Designing a minibinder for RAB6-interacting golgin

The target is RAB6-interacting golgin from Saliceae.

Target sequence: MDTKQVAESPYLRATRRKSKSQKRKKSEKQISRGIKRIRDEMVEIREGQKRIRKGQKEVREKFQEINKEAAKLKDETNLITRQSAENQIKIDLMFQIVRARAENDAAKDATLTQTLRELMTKQNMGKTRVCEENQGQG

Starting binder: MDLNEDLKEIREELEKLEKRMEKNKKKAKKLEEESGDDDDLFKEEIEIIEDAIKEAKKAKKRLREMLKA

The predicted pose of the binder on its target:
């Protein structure tokens, strides 16, 4: 009789065994949810890093474009400055020619006039005479 | 040698150069703005362009004086 009441221990053991199994599964689910939460946070960090890298790339590309346009600007400015200086020389010559003619200095007039003509021709400004020579001779 | 034709050619070139310089000035200011306004290189370039425009205007004034005389 007392052995049968002690035999109810198999029932208690089975119940205890189920309780341990449920406790392990509950703990494993809690760990699994924690791992998923950490993984989701790592995804958010990676997405943030992608946005930063994209922004850095866009800044580099914009800087490269700015540098390219700056080089073009500098080249164009240098060309225009050179052409402007050449025009100043021509204007100075024209004033000297007018002065030489006013002084009746035919030798100085002829020399200055020849120098101005050479400058007007050599600059190859694309005027009709220069274009005709380029058509014929290249 | 016909100085009147030379005067006309130089005046036309100066006008073209001034227009090109004004365009370059606008480009330089835009690039300075895009680069963050602390780049002395663009500031120096703008000053060079402004000086060139001033010289072109001075040259045009000298040509007008020559035509008057």
């Amino acid at each position: 009789m007392d052995t049968k009441q002690v035999a109810e221990s198999p029932y208690l053991r089975a119940t205890r065994r189920k309780s341990k199994s449920q406790k392990r599964k509950k703990s494993e689910k809690q760990i699994s949810r924690g791992i998923k939460r950490i993984r989701d946070e790592m995804v958010e960090i990676r997405e943030g890093q992608k946005r930063i890298r994209k922004g850095q790339k866009e800044v580099r590309e914009k800087f490269q474009e700015i540098n390219k346009e700056a080089a073009k600007l500098k080249d164009e400015t240098n060309l225009i400055t050179r052409q402007s200086a050449e025009n100043q020389i021509k204007i100075d010559l024209m004033f000297q020619i007018v002065r030489a003619r006013a002084e009746n200095d035919a030798a100085k007039d002829a020399t200055l006039t020849q120098t101005l003509r050479e400058l007007m021709t050599k600059q190859n400004m694309g005027k009709t005479r220069v274009c005709e020579e380029n058509q014929g001779q290249g | 040698m016909d100085l009147n034709e030379d005067l006309k050619e130089i005046r036309e070139e100066l006008e073209k150069l001034e227009k090109r310089m004004e365009k370059n000035k606008k480009k330089a200011k835009k690039l300075e703005e895009e680069s963050g306004d602390d780049d002395d290189l663009f500031k120096e370039e703008i000053e060079i362009i402004e000086d060139a425009i001033k010289e072109a205007k001075k040259a045009k004034k000298r040509l007008r004086e020559m035509l008057k005389a």

All structures and binding effects here are computed, and none has been tested experimentally.

The starting binder is the template for the first candidate, D2H+F42L. Binder Asp2, in the opening loop, has no steady partner, while Phe42, in helix 2, rests against target Ala70. Once both substitutions are introduced, predicted binding weakens. His2 stays free and Leu42 only grazes target Ile66 and Ala70. Losing the ring's packing may be responsible, though the two changes cannot be separated.

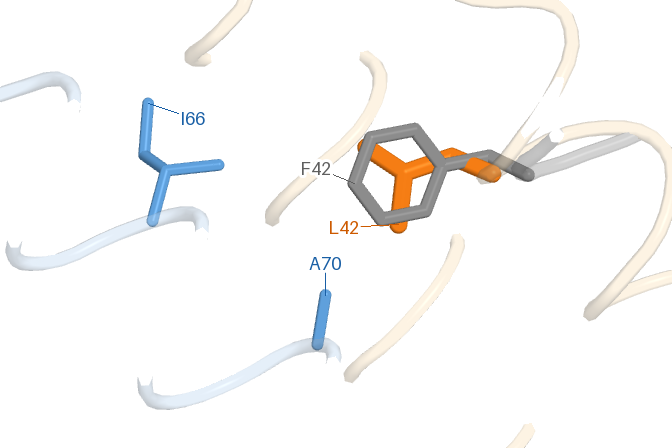
F42L, with the old side chain in gray, the new one in orange, and target Ile66 and Ala70 in blue. In every panel, a dashed line is a polar contact in that particular model; a bond that most other predictions lack is treated as absent in the text.

I48A shortens a helix 2 side chain that brushes target Thr77 and Thr81. It is flagged as probably looser than the template. Alanine keeps only a faint touch on Thr77, suggesting that even light hydrophobic cover counts here.

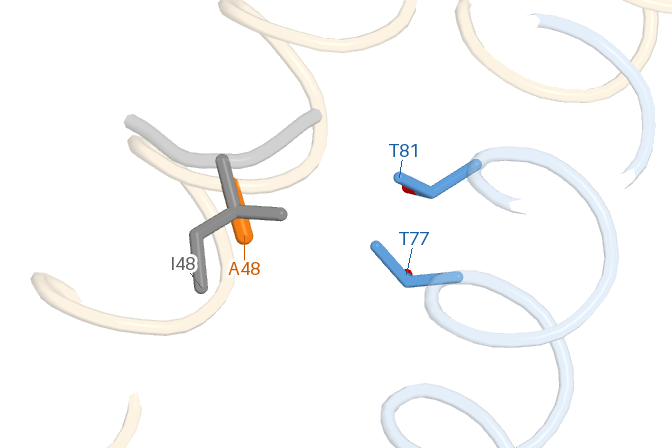
I48A beside target Thr77 and Thr81.

N24E puts an acid in helix 1, where binder Asn24 leans on target Leu73. Assuming the binder acquires it, the complex is expected to be far less stable. Glutamate keeps that contact but also presses against target Glu76, so repulsion between negative charges is the likely cause.

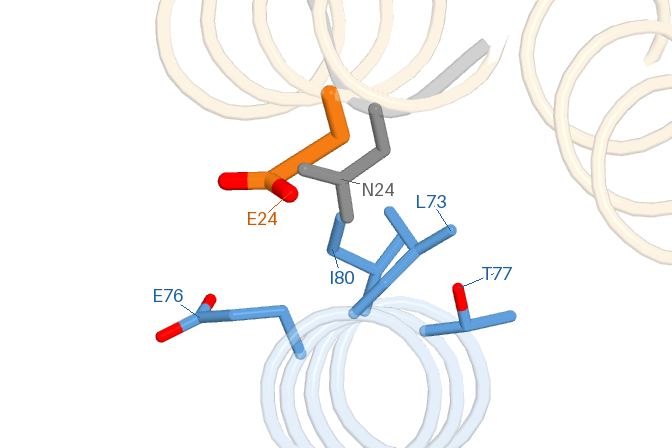
N24E among target Leu73, Glu76, Thr77 and Ile80.

D2E+E55D lengthens the binder's unengaged Asp2 and shortens Glu55, a helix 2 residue that skims target Gln88. With both in place, the modeled binder becomes weaker. Glu2 finds no partner, Asp55 grazes target Ser84 and Gln88, and binder Met1 leaves target Thr113. These small shifts offer no clear explanation.

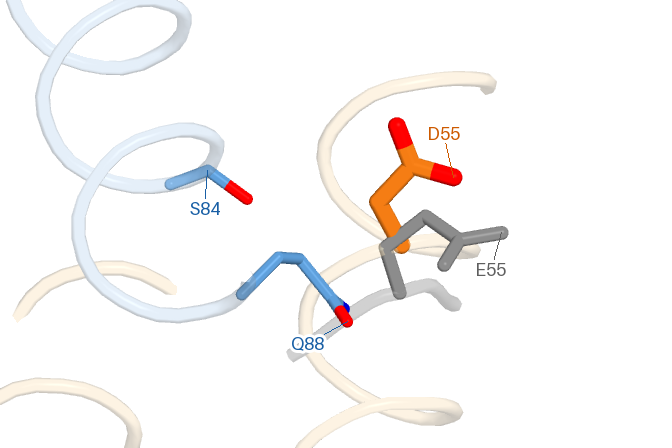
E55D near target Ser84 and Gln88.

E45K reverses a charge in helix 2, where Glu45 lies against target Leu73 and hydrogen bonds to target Thr77. The prediction flags it as much looser than the template. Lysine gives up both partners for target Ala70. Its side chain cannot accept a hydrogen bond, which may explain part of the loss.

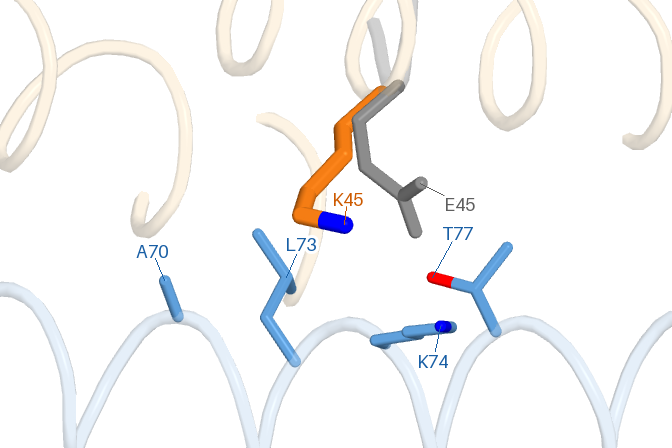
E45K with target Ala70, Leu73, Lys74 and Thr77.

L17Y+E34N changes two helix 1 residues: Leu17, which sits against target Ile80 and Gln83, and Glu34, which just reaches target Lys62 and Ile66. If the binder takes both, the complex is predicted to be about as stable as before. Tyrosine keeps the packing and hydrogen bonds to Gln83, while position 34 gains a backbone hydrogen bond with Lys62. Such bonds may merely replace bonds to water. The template stays unchanged.

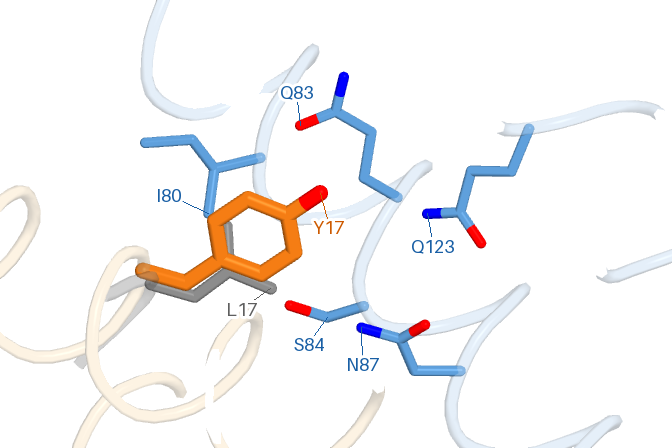
L17Y near target Ile80 and Gln83.

N24A trims the binder asparagine that leans on target Leu73. Once it is introduced, computed binding is neither tighter nor weaker. Alanine only skims target Leu73, Glu76 and Ile80, but new packing by binder Leu17, Ala28 and Ile48 may compensate.

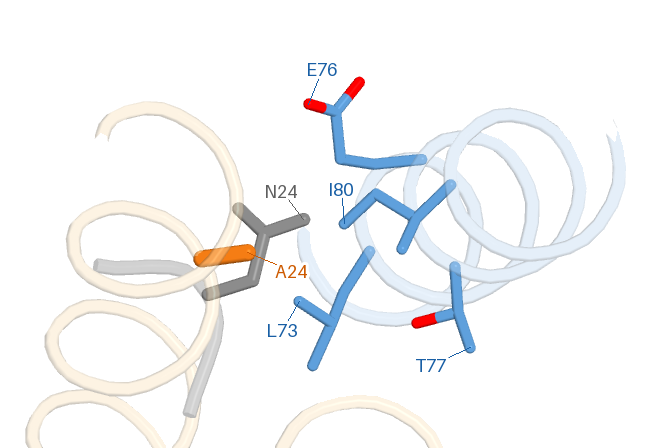
N24A facing target Leu73, Glu76, Thr77 and Ile80.

E55T replaces the binder glutamate that lightly touches target Gln88. It is flagged as probably far looser than the template. No reliable bound arrangement emerges, so contacts cannot explain the result. Threonine branches next to the backbone and could unsettle helix 2, but that is conjecture.

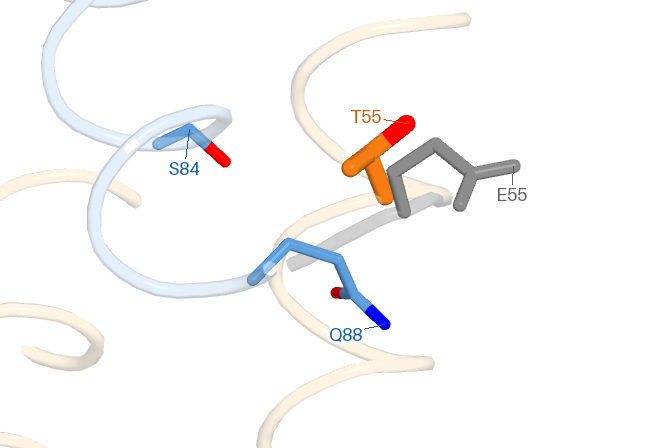
E55T with target Ser84 and Gln88.

L17I+N24H alters binder Leu17, against target Ile80 and Gln83, and binder Asn24, against target Leu73. Assuming both are made, the modeled complex is much less stable. Ile17 keeps leucine's partners. His24 hydrogen bonds to target Glu76, which loses its salt bridge with binder Arg20. Histidine may displace that arginine, or isoleucine may suit the helix poorly; neither is tested alone.

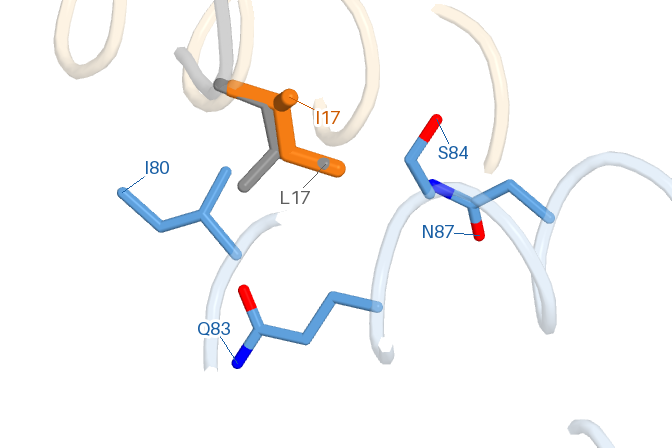
L17I beside target Ile80, Gln83, Ser84 and Asn87.

L7M swaps a helix 1 leucine that rests on target Met94. Once it is introduced, the binder is predicted to bind more tightly. Methionine keeps the same partner, although binder Met1 and Leu14 lose their packing on target Thr113 and Asn87. The contacts do not explain the gain, but a flexible, unbranched chain may fit Met94 better. This candidate becomes the template.

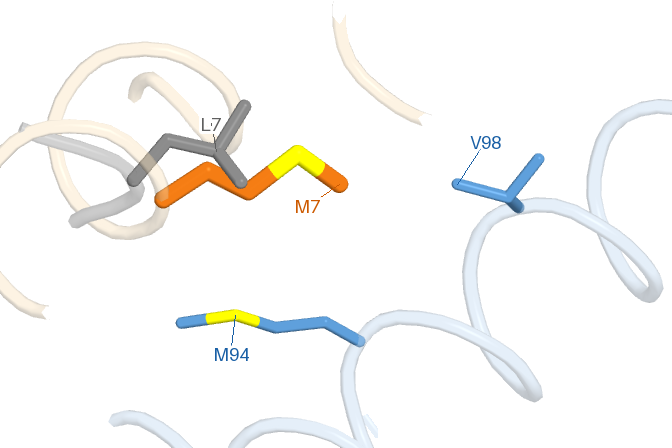
L7M near target Met94 and Val98.

M21A+I49N shrinks helix 1's Met21, which touches target Ile80, and puts a polar group at helix 2's Ile49, now only grazing target Thr77. The pair is flagged as probably tighter than the template. Ala21 still reaches Ile80, and Asn49 hydrogen bonds to Thr77, plausibly suiting its hydroxyl better than a hydrocarbon does. Binder Leu14, Glu45 and Ile48 also gain packing. Either substitution could be responsible, and both are carried forward.

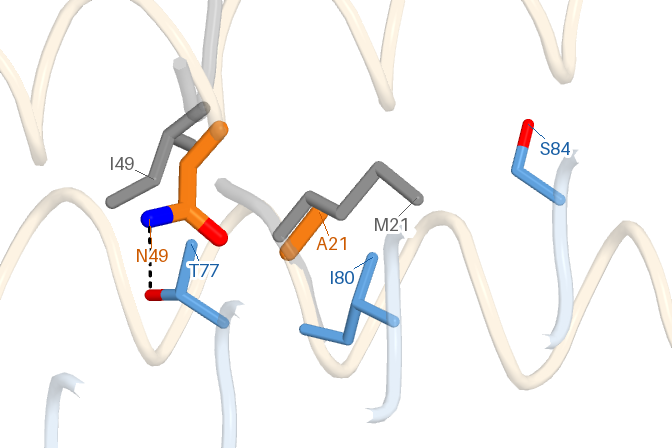
M21A+I49N with target Thr77, Ile80 and Ser84.

A21V enlarges the binder's new alanine against target Ile80. Should the binder acquire it, the complex is expected to be less stable. Valine keeps that contact, but binder Leu17, Arg20 and Asn24 each lose a packing partner. Since the larger methionine fits here, valine's branching near the backbone is a likelier problem than its size.

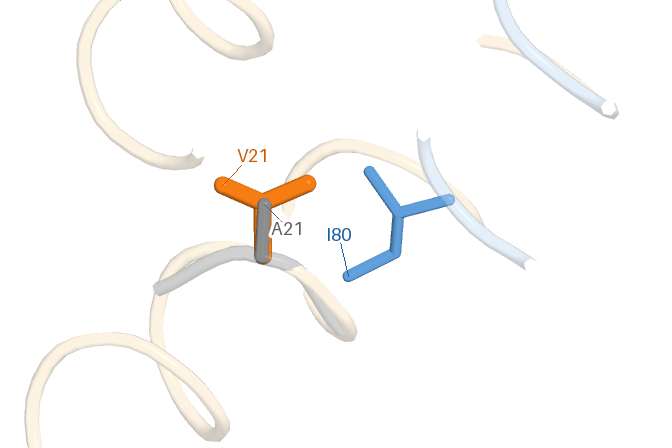
A21V against target Ile80.

E34A removes a binder glutamate that, in this template, forms a salt bridge with target Lys62 and lies against target Ile66. With it introduced, predicted binding is about the same. Alanine retains the Ile66 contact, and the bridge appears dispensable, perhaps because water screens charges at this end of the interface.

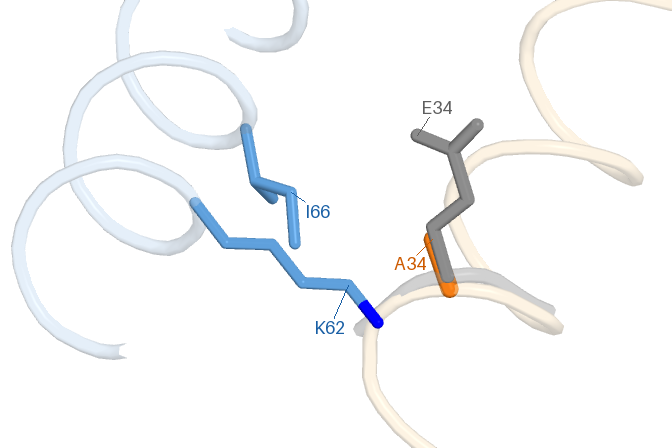
E34A beside target Lys62 and Ile66.

L3F places a ring early in helix 1, where Leu3 meets target Met94 and Ile97. The prediction flags it as probably indistinguishable from the template. Phenylalanine keeps both partners and adds target Val98, while binder Arg62 slips off target Ile91. Leucine may already cover this patch well enough.

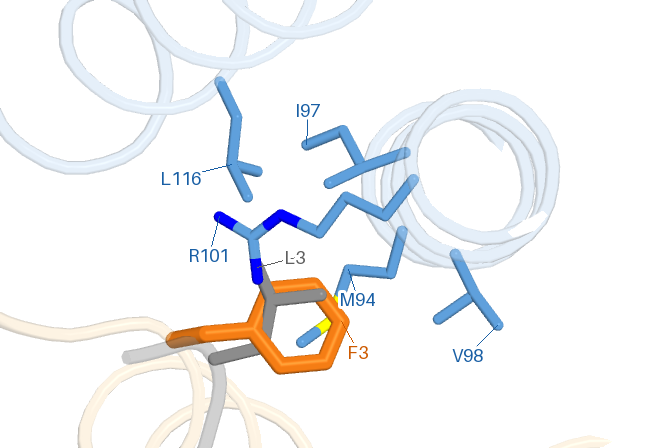
L3F among target Met94, Ile97 and Val98.

A28G+A52G strips a methyl group from each helix, where the alanines brush target Leu73 and Ile80 respectively. Assuming the binder takes both, the computed complex is about as stable as before. The glycines keep those faint contacts. Glycine usually destabilizes helices, and some contacts elsewhere disappear, yet no clear penalty shows.

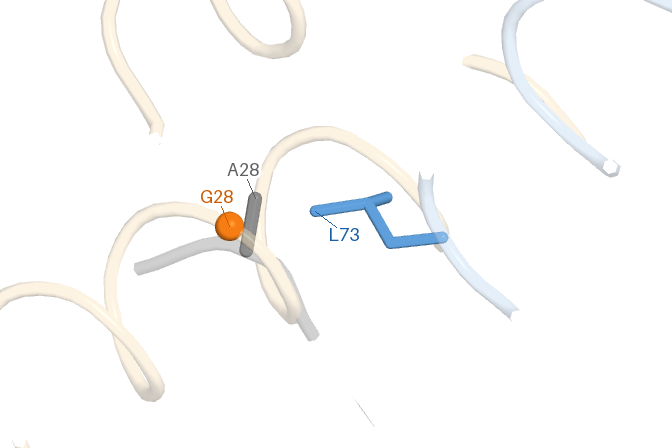
A28G next to target Leu73.

A21M restores the original methionine where binder Ala21 touches target Ile80. Once it is back, the modeled binder is neither tighter nor weaker. Methionine meets Ile80 too, and because Asn49 remains, the earlier paired gain probably comes mainly from I49N. The template keeps Ala21.

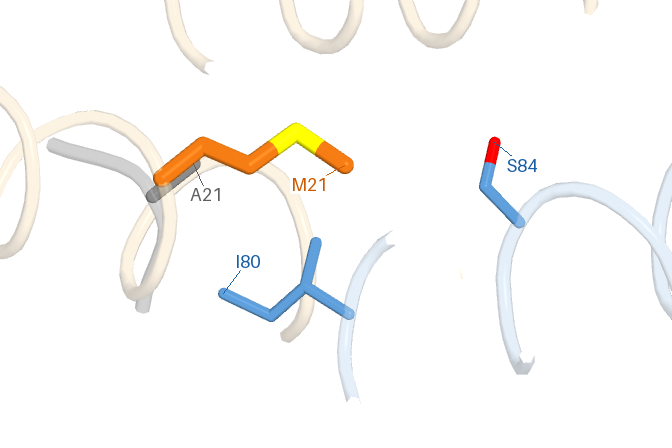
A21M near target Ile80 and Ser84.

M7Q+I48K makes two hydrophobic binder residues polar: Met7, on target Met94, and Ile48, on target Thr77. This candidate is flagged as probably looser than the template. Both replacements keep their partners, but binder Leu3, Leu31 and Arg62 lose some packing. Burying polar groups may be costly at either site.

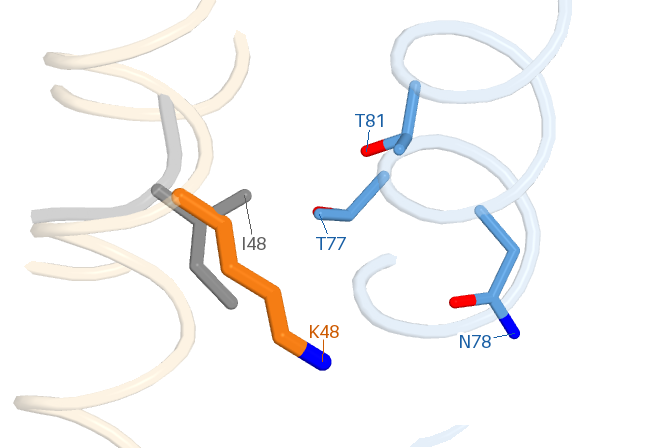
I48K with target Thr77, Asn78 and Thr81.

M1Q+L17W changes binder Met1, which has a backbone hydrogen bond with target Arg101, and binder Leu17, now against target Ile80, Gln83 and Ser84. If both are made, the complex is expected to stay about as stable. Gln1 hydrogen bonds to target Arg117 instead, and Trp17 trades Ser84 for target Leu79. Hydrogen bonds lost elsewhere may offset any benefit.

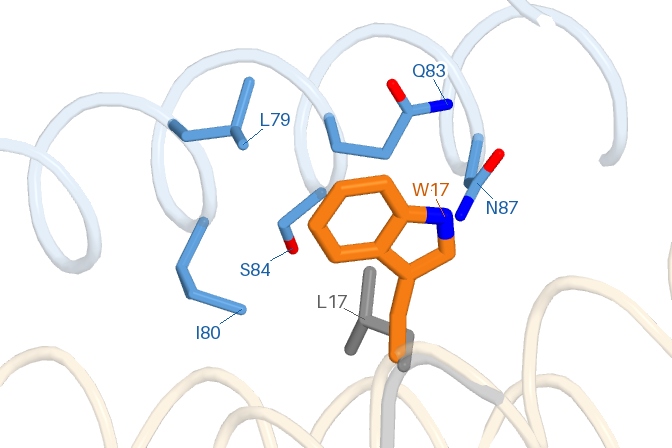
L17W beside target Leu79, Ile80 and Gln83.

L17E puts a charge in place of the same leucine, against target Ile80, Gln83 and Ser84. Once it is introduced, predicted affinity is essentially unchanged. Glutamate keeps only Gln83 as a packing partner, but a new hydrogen bond to target Asn87 may make up the difference.

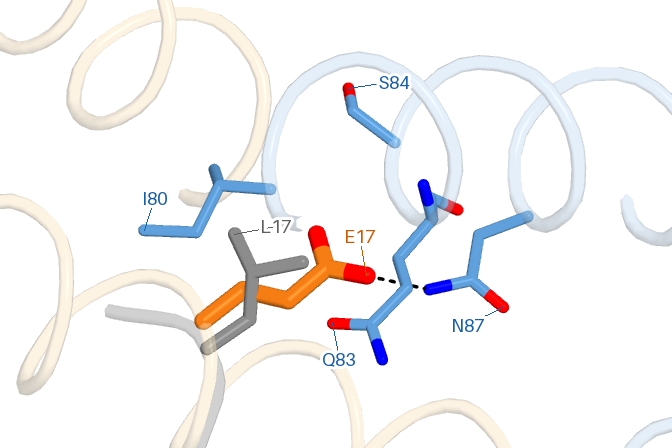
L17E with target Ile80, Gln83, Ser84 and Asn87.

The best design carries L7M+M21A+I49N. Its interface is modeled with confidence, and it is predicted to bind far better than the starting binder.

Final binder: MDLNEDMKEIREELEKLEKRAEKNKKKAKKLEEESGDDDDLFKEEIEINEDAIKEAKKAKKRLREMLKA

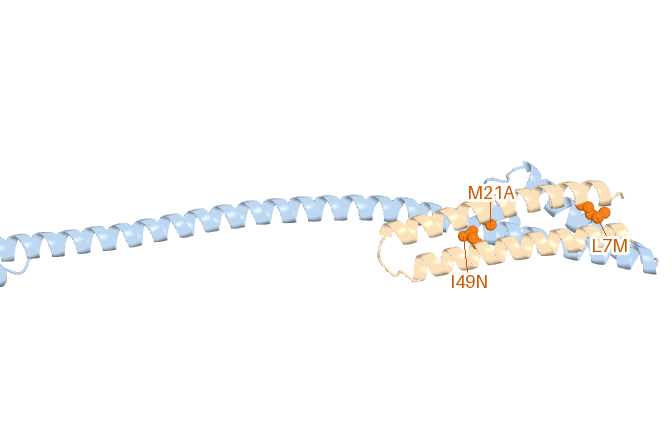
The final complex, with the target in pale blue, the binder in pale orange and the substituted side chains as orange spheres.

The predictions favor a binder that lays hydrophobic side chains along the target's helical surface and pairs up with the polar groups between them. Binder Leu3, Met7, Ile10, Leu63 and Met66 cover the patch around target Ile91 and Met94, with methionine preferred to leucine at position 7. Around target Thr77, the models favor hydrogen-bonding Glu45 and Asn49 in the binder, backed by the hydrophobic bulk of Ile48. Binder Asp6, Arg20 and Arg62 form salt bridges with target Arg117, Glu76 and Asp92, though none is tested by substitution.

Binder position 21 takes alanine or methionine, position 24 takes asparagine or alanine, and positions 3, 17 and 34 tolerate some variety without gaining from it. The predictions disfavor glutamate at 24, lysine at 45, alanine at 48, and the branched side chains of valine at 21 and threonine at 55. Keeping the binder's Phe42 and avoiding histidine at 24 also look prudent, although that evidence comes only from paired substitutions.